# A nanobody against the helices of SpoIIID

A tyrosine, flanked by lysines and glutamates, marks a helical patch on SpoIIID, a bacterial transcriptional regulator of sporulation. All structures and effects on binding described here are computed, not measured.

Target sequence: MHDYIKERTIKIGKYIVETRKTVRVIAKEFGVSKSTVHKDLTERLPNINPELANQVKQILDYHKSIRHLRGGEATRKKYKQSTKKEAVNK

Starting nanobody (VHH): EVQLVESGGGVVQPGRSLRLSCAASGFTFDVYNMHWVRQAPGKGLEWIGNINLFGGTNYNPSLKSLVTISRDDSTNTLYLQMNSLRAEDTAIYYCARGPPGDSTDISLFDSWGKGTLVTVSS

In silico complex, binder last:
């Protein structure tokens, strides 16, 4: 568990730096919760690899800044149901 | 520029073993889920298996006694070991890059090699 969490944290950190994807997308792709990804990147990663954590922080701050510029997702009437249309069970 | 280059294909006798390699470049190999897929003459694509970024493997149940997938993250290389080959294993073998999860949905694989032909014939 502990070794796995450390390895997962580093790999998620590398992945976000390469792809610049959002926490939501990364969580879906890795099959973990958004809170787990956020905790990995903001709490665990700085203690494991500070330089990588700094790069990740810049990306997370950028995502936060553009969310404010877009006026927030809640005001744009997103899908109300979490029902997926396809590929969920393929 | 993501590149996947398969090698190790060729003509082999039935009952023999063969190891295929896939050299990866242009991306951070050790954070991706990697897959092998094959296509026999006149058939559709058949997923063989994957190895995830943590080294865990999953195999097509119909093939799992035949194949072993491994990866070497220090050389950015994916491997497929095939044993006890039969004529029905004749196919083009592809490596592909998938999302980090353990999806077997081939439509989600975003990068593919050109494939390497394996012909099992006496």
């Amino acid at each position: 568990m502990h070794d796995y969490i450390k390895e997962r944290t580093i790999k998620i950190g590398k992945y976000i730096v390469e792809t610049r994807k959002t926490v939501r997308v990364i969580a879906k792709e890795f099959g973990v919760s958004k809170s787990t990804v956020h905790k990995d990147l903001t709490e665990r990663l700085p203690n494991i690899n500070p330089e990588l954590a700094n790069q990740v922080k810049q990306i997370l701050d950028y995502h936060k800044s553009i969310r404010h510029l877009r006026g927030g997702e809640a005001t744009r009437k997103k899908y109300k149901q979490s029902t997926k249309k396809e590929a969920v069970n393929k | 520029e993501v590149q996947l280059v398969e090698s190790g294909g060729g003509v082999v006798q039935p009952g023999r073993s063969l190891r295929l390699s896939c050299a990866a470049s242009g991306f951070t190999f050790d954070v991706y889920n990697m897959h092998w897929v094959r296509q026999a003459p006149g058939k559709g694509l058949e997923w063989i298996g994957n190895i995830n970024l943590f080294g865990g493997t999953n195999y097509n149940p119909s093939l799992k006694s035949l194949v072993t997938i491994s990866r070497d993250d220090s050389t950015n290389t994916l491997y497929l070991q095939m044993n006890s080959l039969r004529a029905e294993d004749t196919a083009i073998y592809y490596c592909a890059r998938g999302p980090p999860g353990d999806s077997t949905d081939i439509s989600l694989f975003d990068s593919w090699g050109k494939g390497t032909l394996v012909t099992v014939s006496s």

Numbering is sequential along each chain, not by an antibody scheme. The tyrosine is target Tyr15, and residues not labelled as the target's belong to the binder. Each trial mutates the incumbent, the best design so far.

## CDR1 and its neighbouring loops

Trial 1 is F27R/N52D. Phe27 in CDR1 only grazes target Glu18, and Asn52 in CDR2 has no lasting contact. The result is a large predicted loss. The complex cannot be modelled reliably, and these sparse contacts do not explain why.

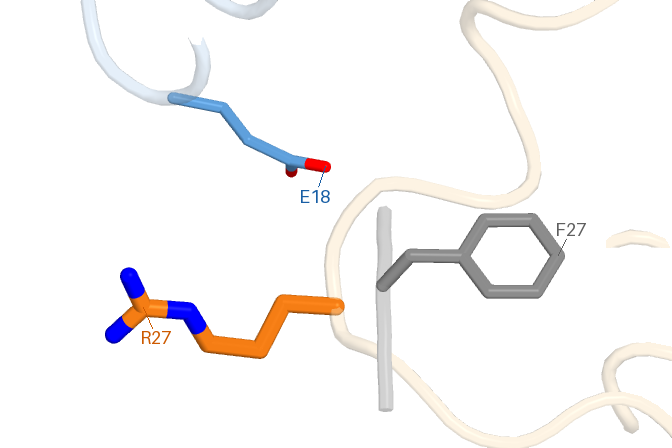
F27R near target Glu18, overlaid on the incumbent's pose, with the old side chain gray, the new orange and target residues blue. Throughout, dashed lines are the polar contacts of just the one model drawn; the text goes by what most predictions agree on, which may be fewer bonds.

Trial 2, F27Y/V31T/Y32E/P100I, changes Phe27 and three residues around target Tyr15. Val31 also meets target Lys11 and Lys14, Tyr32 hydrogen-bonds to target Glu18, and Pro100 in CDR3 touches target Glu29 and Phe30. The variant ranks far lower, with no dependable pose. Glu32 may repel target Glu18, but no single mutation can be blamed.

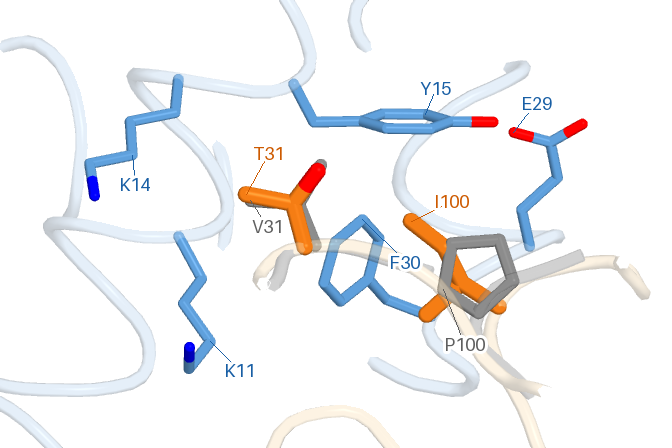
P100I and V31T on the incumbent's pose, with target Lys11, Lys14, Tyr15, Glu29 and Phe30.

Trial 3 is N52D/N58K/G101T/L108S. Of these CDR2 and CDR3 residues, only Gly101 has a steady contact, a backbone-to-backbone hydrogen bond with target Glu29. The combination is predicted to be advantageous and becomes the incumbent. Thr101 keeps that bond, which needs no particular side chain, and the others gain no stable partner, so the contacts leave the gain unexplained.

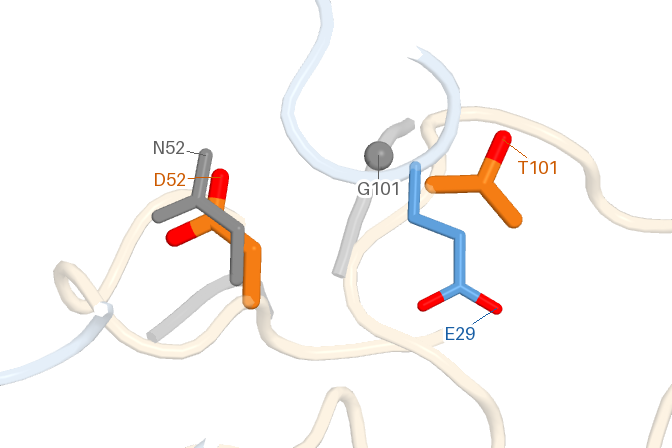
G101T and N52D, with target Glu29.

## CDR1 along the lysine-bearing helix

In trial 4, T28S/V31L, Thr28 starts out hydrogen-bonded to target Glu18, and Val31 rests against target Lys11, Lys14 and Tyr15. The pair is predicted to be very damaging. No convincing complex forms, suggesting that even conservative changes of shape can upset this loop: both mutations remove a β-branched side chain.

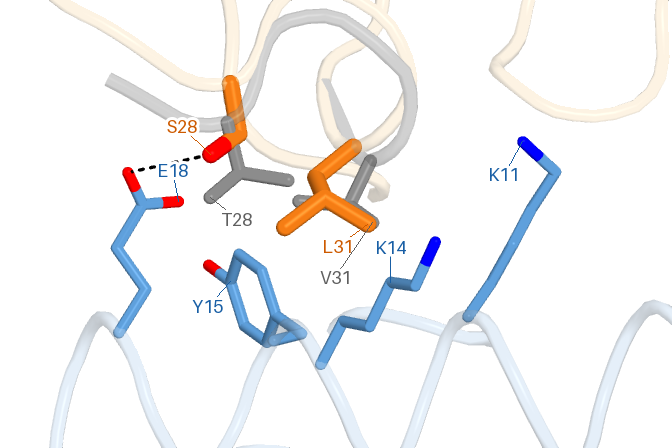
V31L and T28S, with target Lys11, Lys14, Tyr15 and Glu18.

Trial 5, V31L/Y32G, replaces the same valine along with Tyr32, which touches target Tyr15 and Glu18. Binding is predicted to weaken greatly, and the nanobody's placement is uncertain. Glycine removes an aromatic ring and probably loosens the loop, though leucine may contribute too.

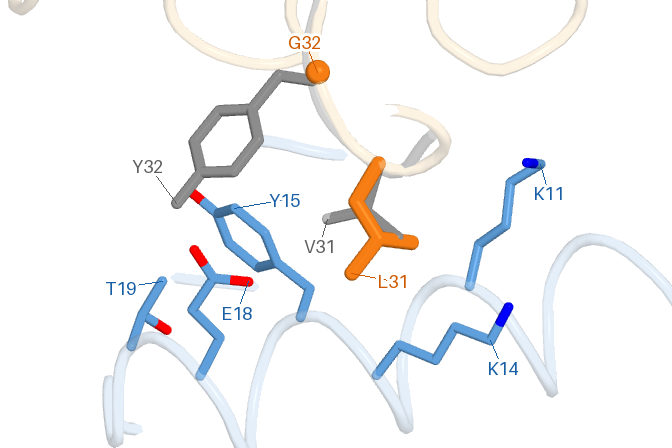
V31L/Y32G on the incumbent's pose, with target Lys11, Lys14, Tyr15, Glu18 and Thr19.

Trial 6, D30K, reverses the charge of Asp30, which forms salt bridges with target Lys11 and Lys14. It ranks lower. The nanobody adopts a different pose, with Lys30 against target Val17 and making a backbone hydrogen bond to target Arg20. Repulsion from the target's lysines plausibly drives the move.

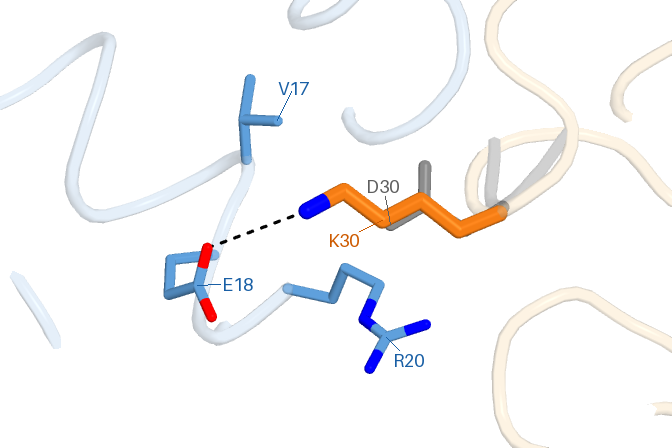
D30K with target Val17, Glu18 and Arg20, the old binder overlaid on the new pose.

## CDR2 and the surroundings of target Lys11

Trial 7 is L53P/T101G. Leu53 lies against target Lys11 and Phe30 and makes a backbone hydrogen bond to that lysine, while Thr101 bonds to the backbone of target Glu29. This is a predicted loss. Gly101 keeps its bond, but Pro53 retains only the packing against target Lys11. Tyr32 also loses its hydrogen bond to target Glu18, and Pro100 its contact with target Glu29, suggesting a loosening across the loops.

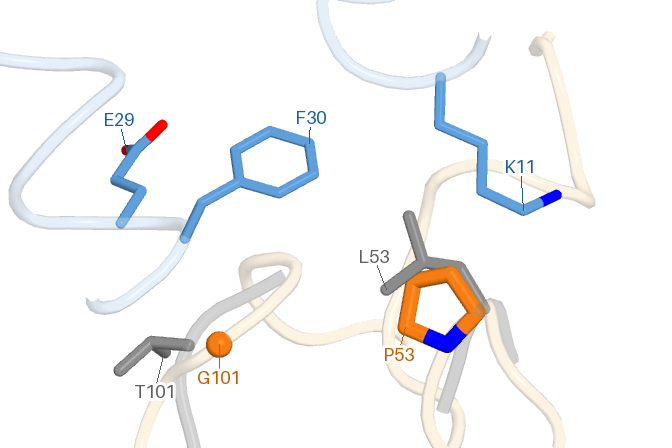
L53P/T101G, with target Lys11, Glu29 and Phe30.

Trial 8, D30M/F54L, changes the salt-bridging Asp30 and Phe54, whose ring covers target Tyr4, Glu7, Arg8 and Lys11. It is predicted to be very harmful, and no trustworthy pose emerges. Losing the negative charge, the broad aromatic surface or both could be responsible.

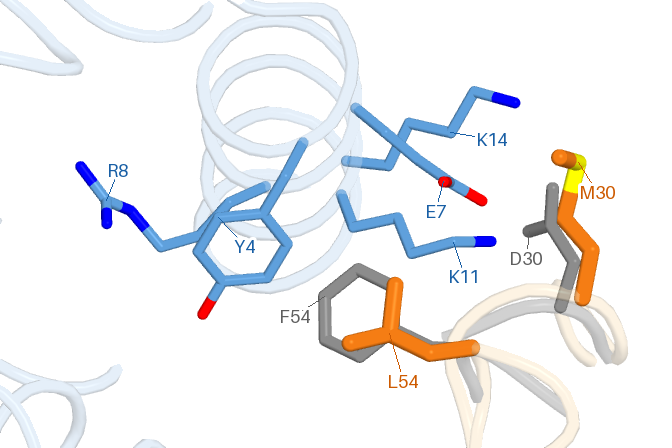
F54L and D30M on the incumbent's pose, with target Tyr4, Glu7, Arg8, Lys11 and Lys14.

Trial 9 makes L53P alone, at the leucine touching target Lys11 and Phe30. Binding is predicted to weaken. Pro53 keeps both the packing and the backbone bond with target Lys11, but no longer reaches target Phe30, and Tyr32 loses its bond to target Glu18. These losses may matter in this background.

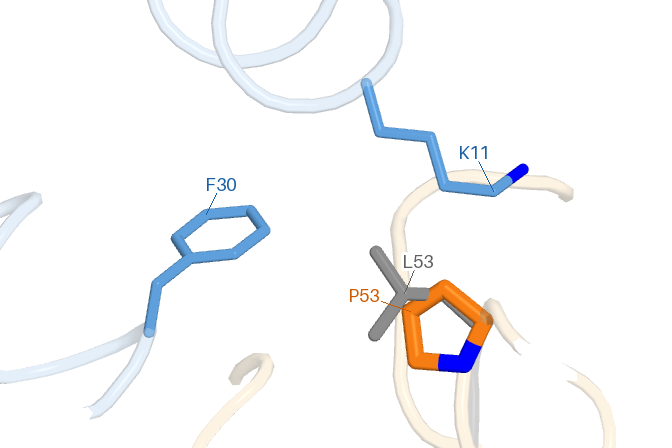
L53P, with target Lys11 and Phe30.

Trial 10, M34L/L53P, pairs that mutation with one at Met34, a CDR1 residue without persistent target contact. The variant ranks higher and becomes the incumbent. Leu34 has no steady contact either, Pro53 touches only target Lys11, and the Tyr32 hydrogen bond is again absent. Comparison with trial 9 credits M34L, at least alongside Pro53. Position 34 usually points into the nanobody's core, so leucine may alter how the loops are supported.

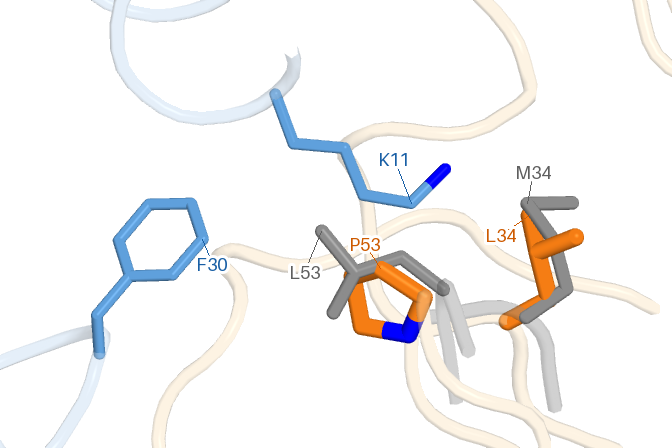
L53P and M34L, with target Lys11 and Phe30.

## Around target Glu18 and Tyr15

Trial 11 is F27R, at the phenylalanine that skims target Glu18. It brings a predicted gain and is carried forward. Arg27 forms a salt bridge with that glutamate, the likely source of the benefit. Its neighbours adjust: Thr28 releases target Lys14 and Glu18, Asp30 and Val31 respectively settle against them, and Asp52 approaches the like-charged target Glu7. Arg27 and Asp52 are the very pair from trial 1, so their value apparently depends on the mutations acquired since.

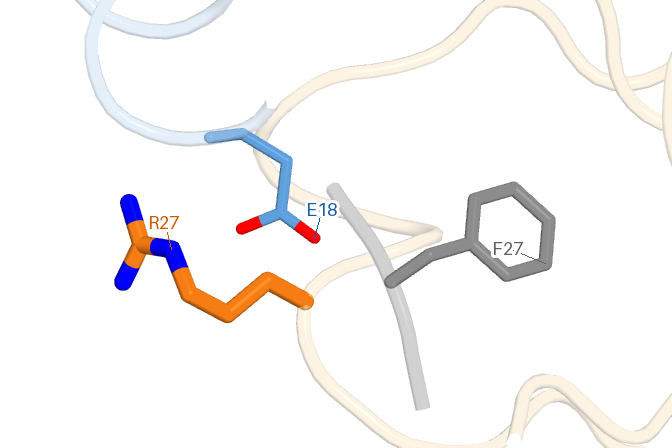
F27R, with target Glu18.

Trial 12 is V31I/T101E. Val31 now sits against target Lys14, Tyr15 and Glu18, and Thr101 against target Glu29 and Phe30. The variant ranks far lower and cannot be placed with confidence. Isoleucine may crowd a snug site, and Glu101 may repel target Glu29.

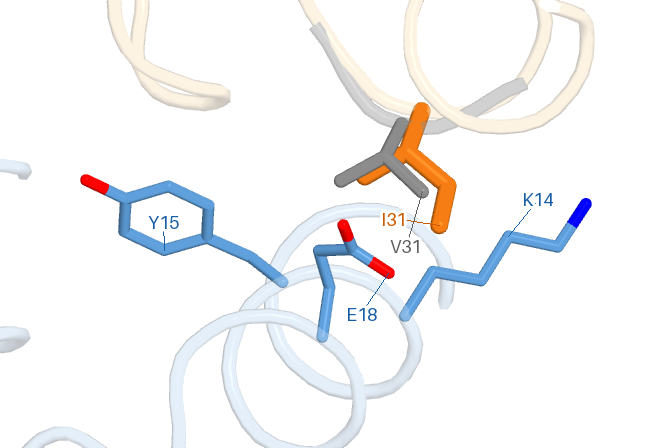
V31I on the incumbent's pose, with target Lys14, Tyr15 and Glu18.

Trial 13, P100W, replaces the proline nestled among target Lys11, Tyr15 and Phe30. This single mutation is predicted to be severely damaging, leaving no reliable pose. Tryptophan is probably too bulky for the space, and it also removes proline's restraint on the CDR3 backbone.

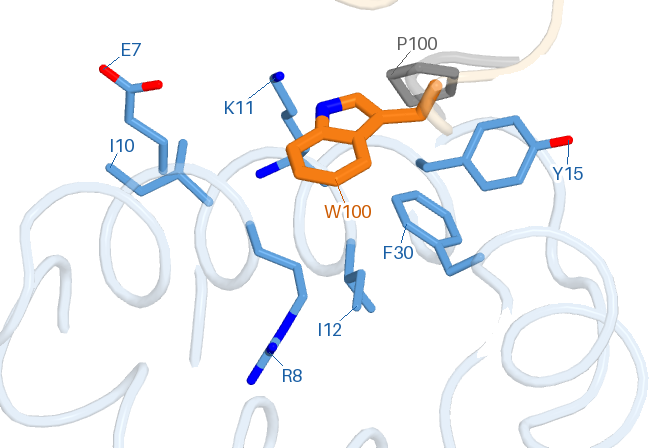
P100W on the incumbent's pose, with target Glu7, Arg8, Ile10, Lys11, Ile12, Tyr15 and Phe30.

## CDR2 and CDR3, from target Glu7 to Phe30

Trial 14 is D52N. By now Asp52 forms a salt bridge with target Lys11 while lying near target Glu7. The predicted loss is large, with no well-defined complex. Asparagine is nearly the same shape but neutral, which suggests that attraction to the lysine outweighs repulsion from the glutamate in this incumbent.

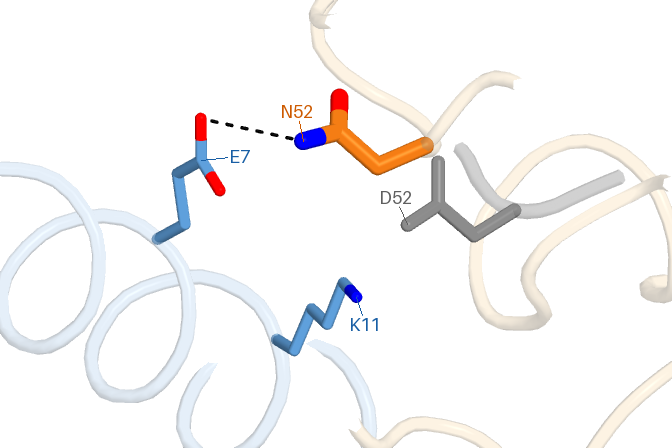
D52N, with target Glu7 and Lys11.

Trial 15 is R27Y/P99D/T101R/D102N. Arg27 pairs with target Glu18, Pro99 leans on target Tyr15, Thr101 meets target Glu29 and Phe30, and Asp102 has no regular partner. Together the mutations are predicted to be very harmful, and the pose is unresolved. Removing the salt bridge or putting a charge against the target's tyrosine could each be costly, but neither is isolated.

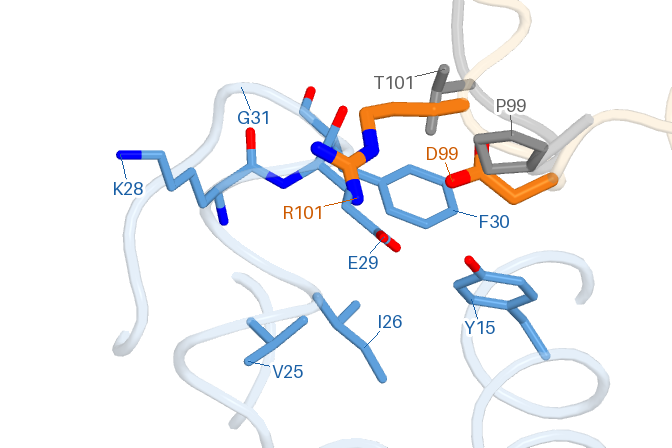
T101R and P99D on the incumbent's pose, with target residues including Tyr15, Lys28, Glu29 and Phe30.

Trial 16 is L34M/P53L/T101S/F109L. Leu34 and Phe109 lack steady contacts, Pro53 just brushes target Lys11, and Thr101 touches target Glu29 and Phe30. The variant ranks far lower. Leu53 regains target Lys11 and Phe30, Ser101 keeps only target Glu29, and Met34 and Leu109 find no partner. CDR1 drifts back toward its earlier contacts, with Thr28 again bonding to target Glu18. Undoing M34L may contribute, consistent with trial 10, but the cause is not isolated.

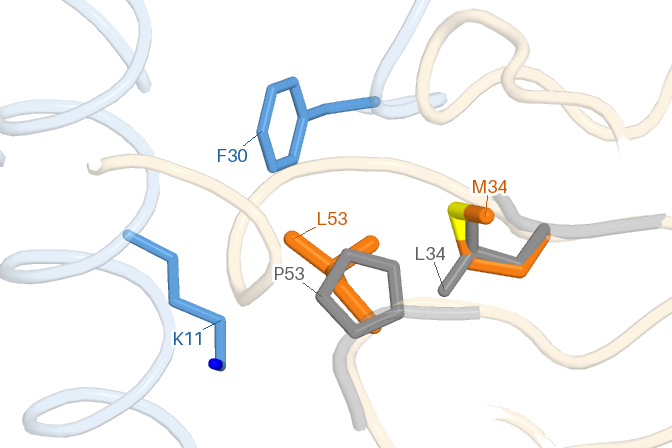
P53L and L34M with target Lys11 and Phe30, the old binder overlaid on the new pose.

Trial 17, V31L/P100V, changes two residues bordering target Tyr15. Val31 also touches target Lys14 and Glu18, and Pro100 touches target Lys11 and Phe30. Binding is predicted to weaken sharply. The nanobody moves to another surface, with Leu31 at target Tyr62 and Ile66, and Val100 at target Ile66, Leu69, Arg70 and Glu73. Presumably the altered pair no longer fits around target Tyr15.

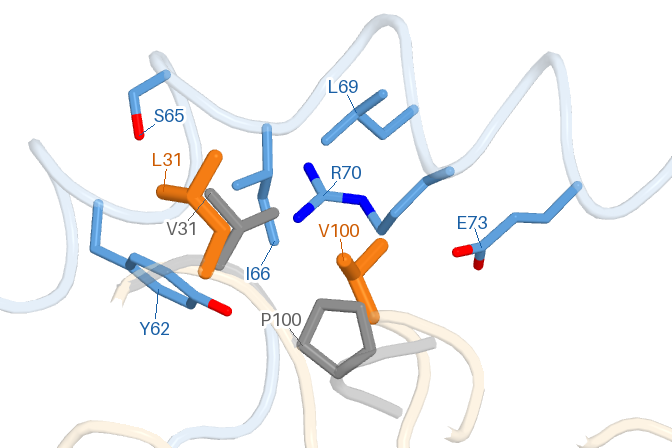
P100V and V31L with target Tyr62, Ser65, Ile66, Leu69, Arg70 and Glu73, the old binder overlaid on the new pose.

## The whole interface

The best design is the incumbent from trial 11, carrying F27R/M34L/N52D/L53P/N58K/G101T/L108S. It ranks far higher than the start, and its interface is predicted with confidence.

Final sequence: EVQLVESGGGVVQPGRSLRLSCAASGRTFDVYNLHWVRQAPGKGLEWIGNIDPFGGTKYNPSLKSLVTISRDDSTNTLYLQMNSLRAEDTAIYYCARGPPTDSTDISSFDSWGKGTLVTVSS

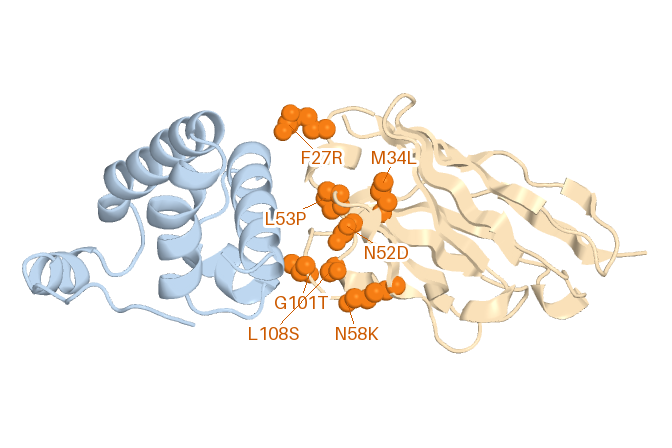
The final complex, target pale blue and binder pale orange, with side chains that differ from the start as orange spheres.

The predictions favor close, largely nonpolar packing around target Tyr15, supplied by Val31, Tyr32, Pro99 and Pro100. Thr101 extends this surface to target Glu29 and Phe30, and the aromatic Phe54 covers target Glu7, Ile10 and Lys11. Complementary charges border the patch: Arg27 for target Glu18, Asp30 for target Lys14 and Asp52 for target Lys11. Behind the contacts, Leu34 is favored when position 53 is proline.

The predictions argue against a positive charge at 30, neutralizing Asp52 or a bulky ring at 100. Every variant replacing Val31 also ranks far lower, although each carries other mutations. Context matters throughout: Pro53 and the Arg27–Asp52 pair are favored only with suitable residues elsewhere in the binder.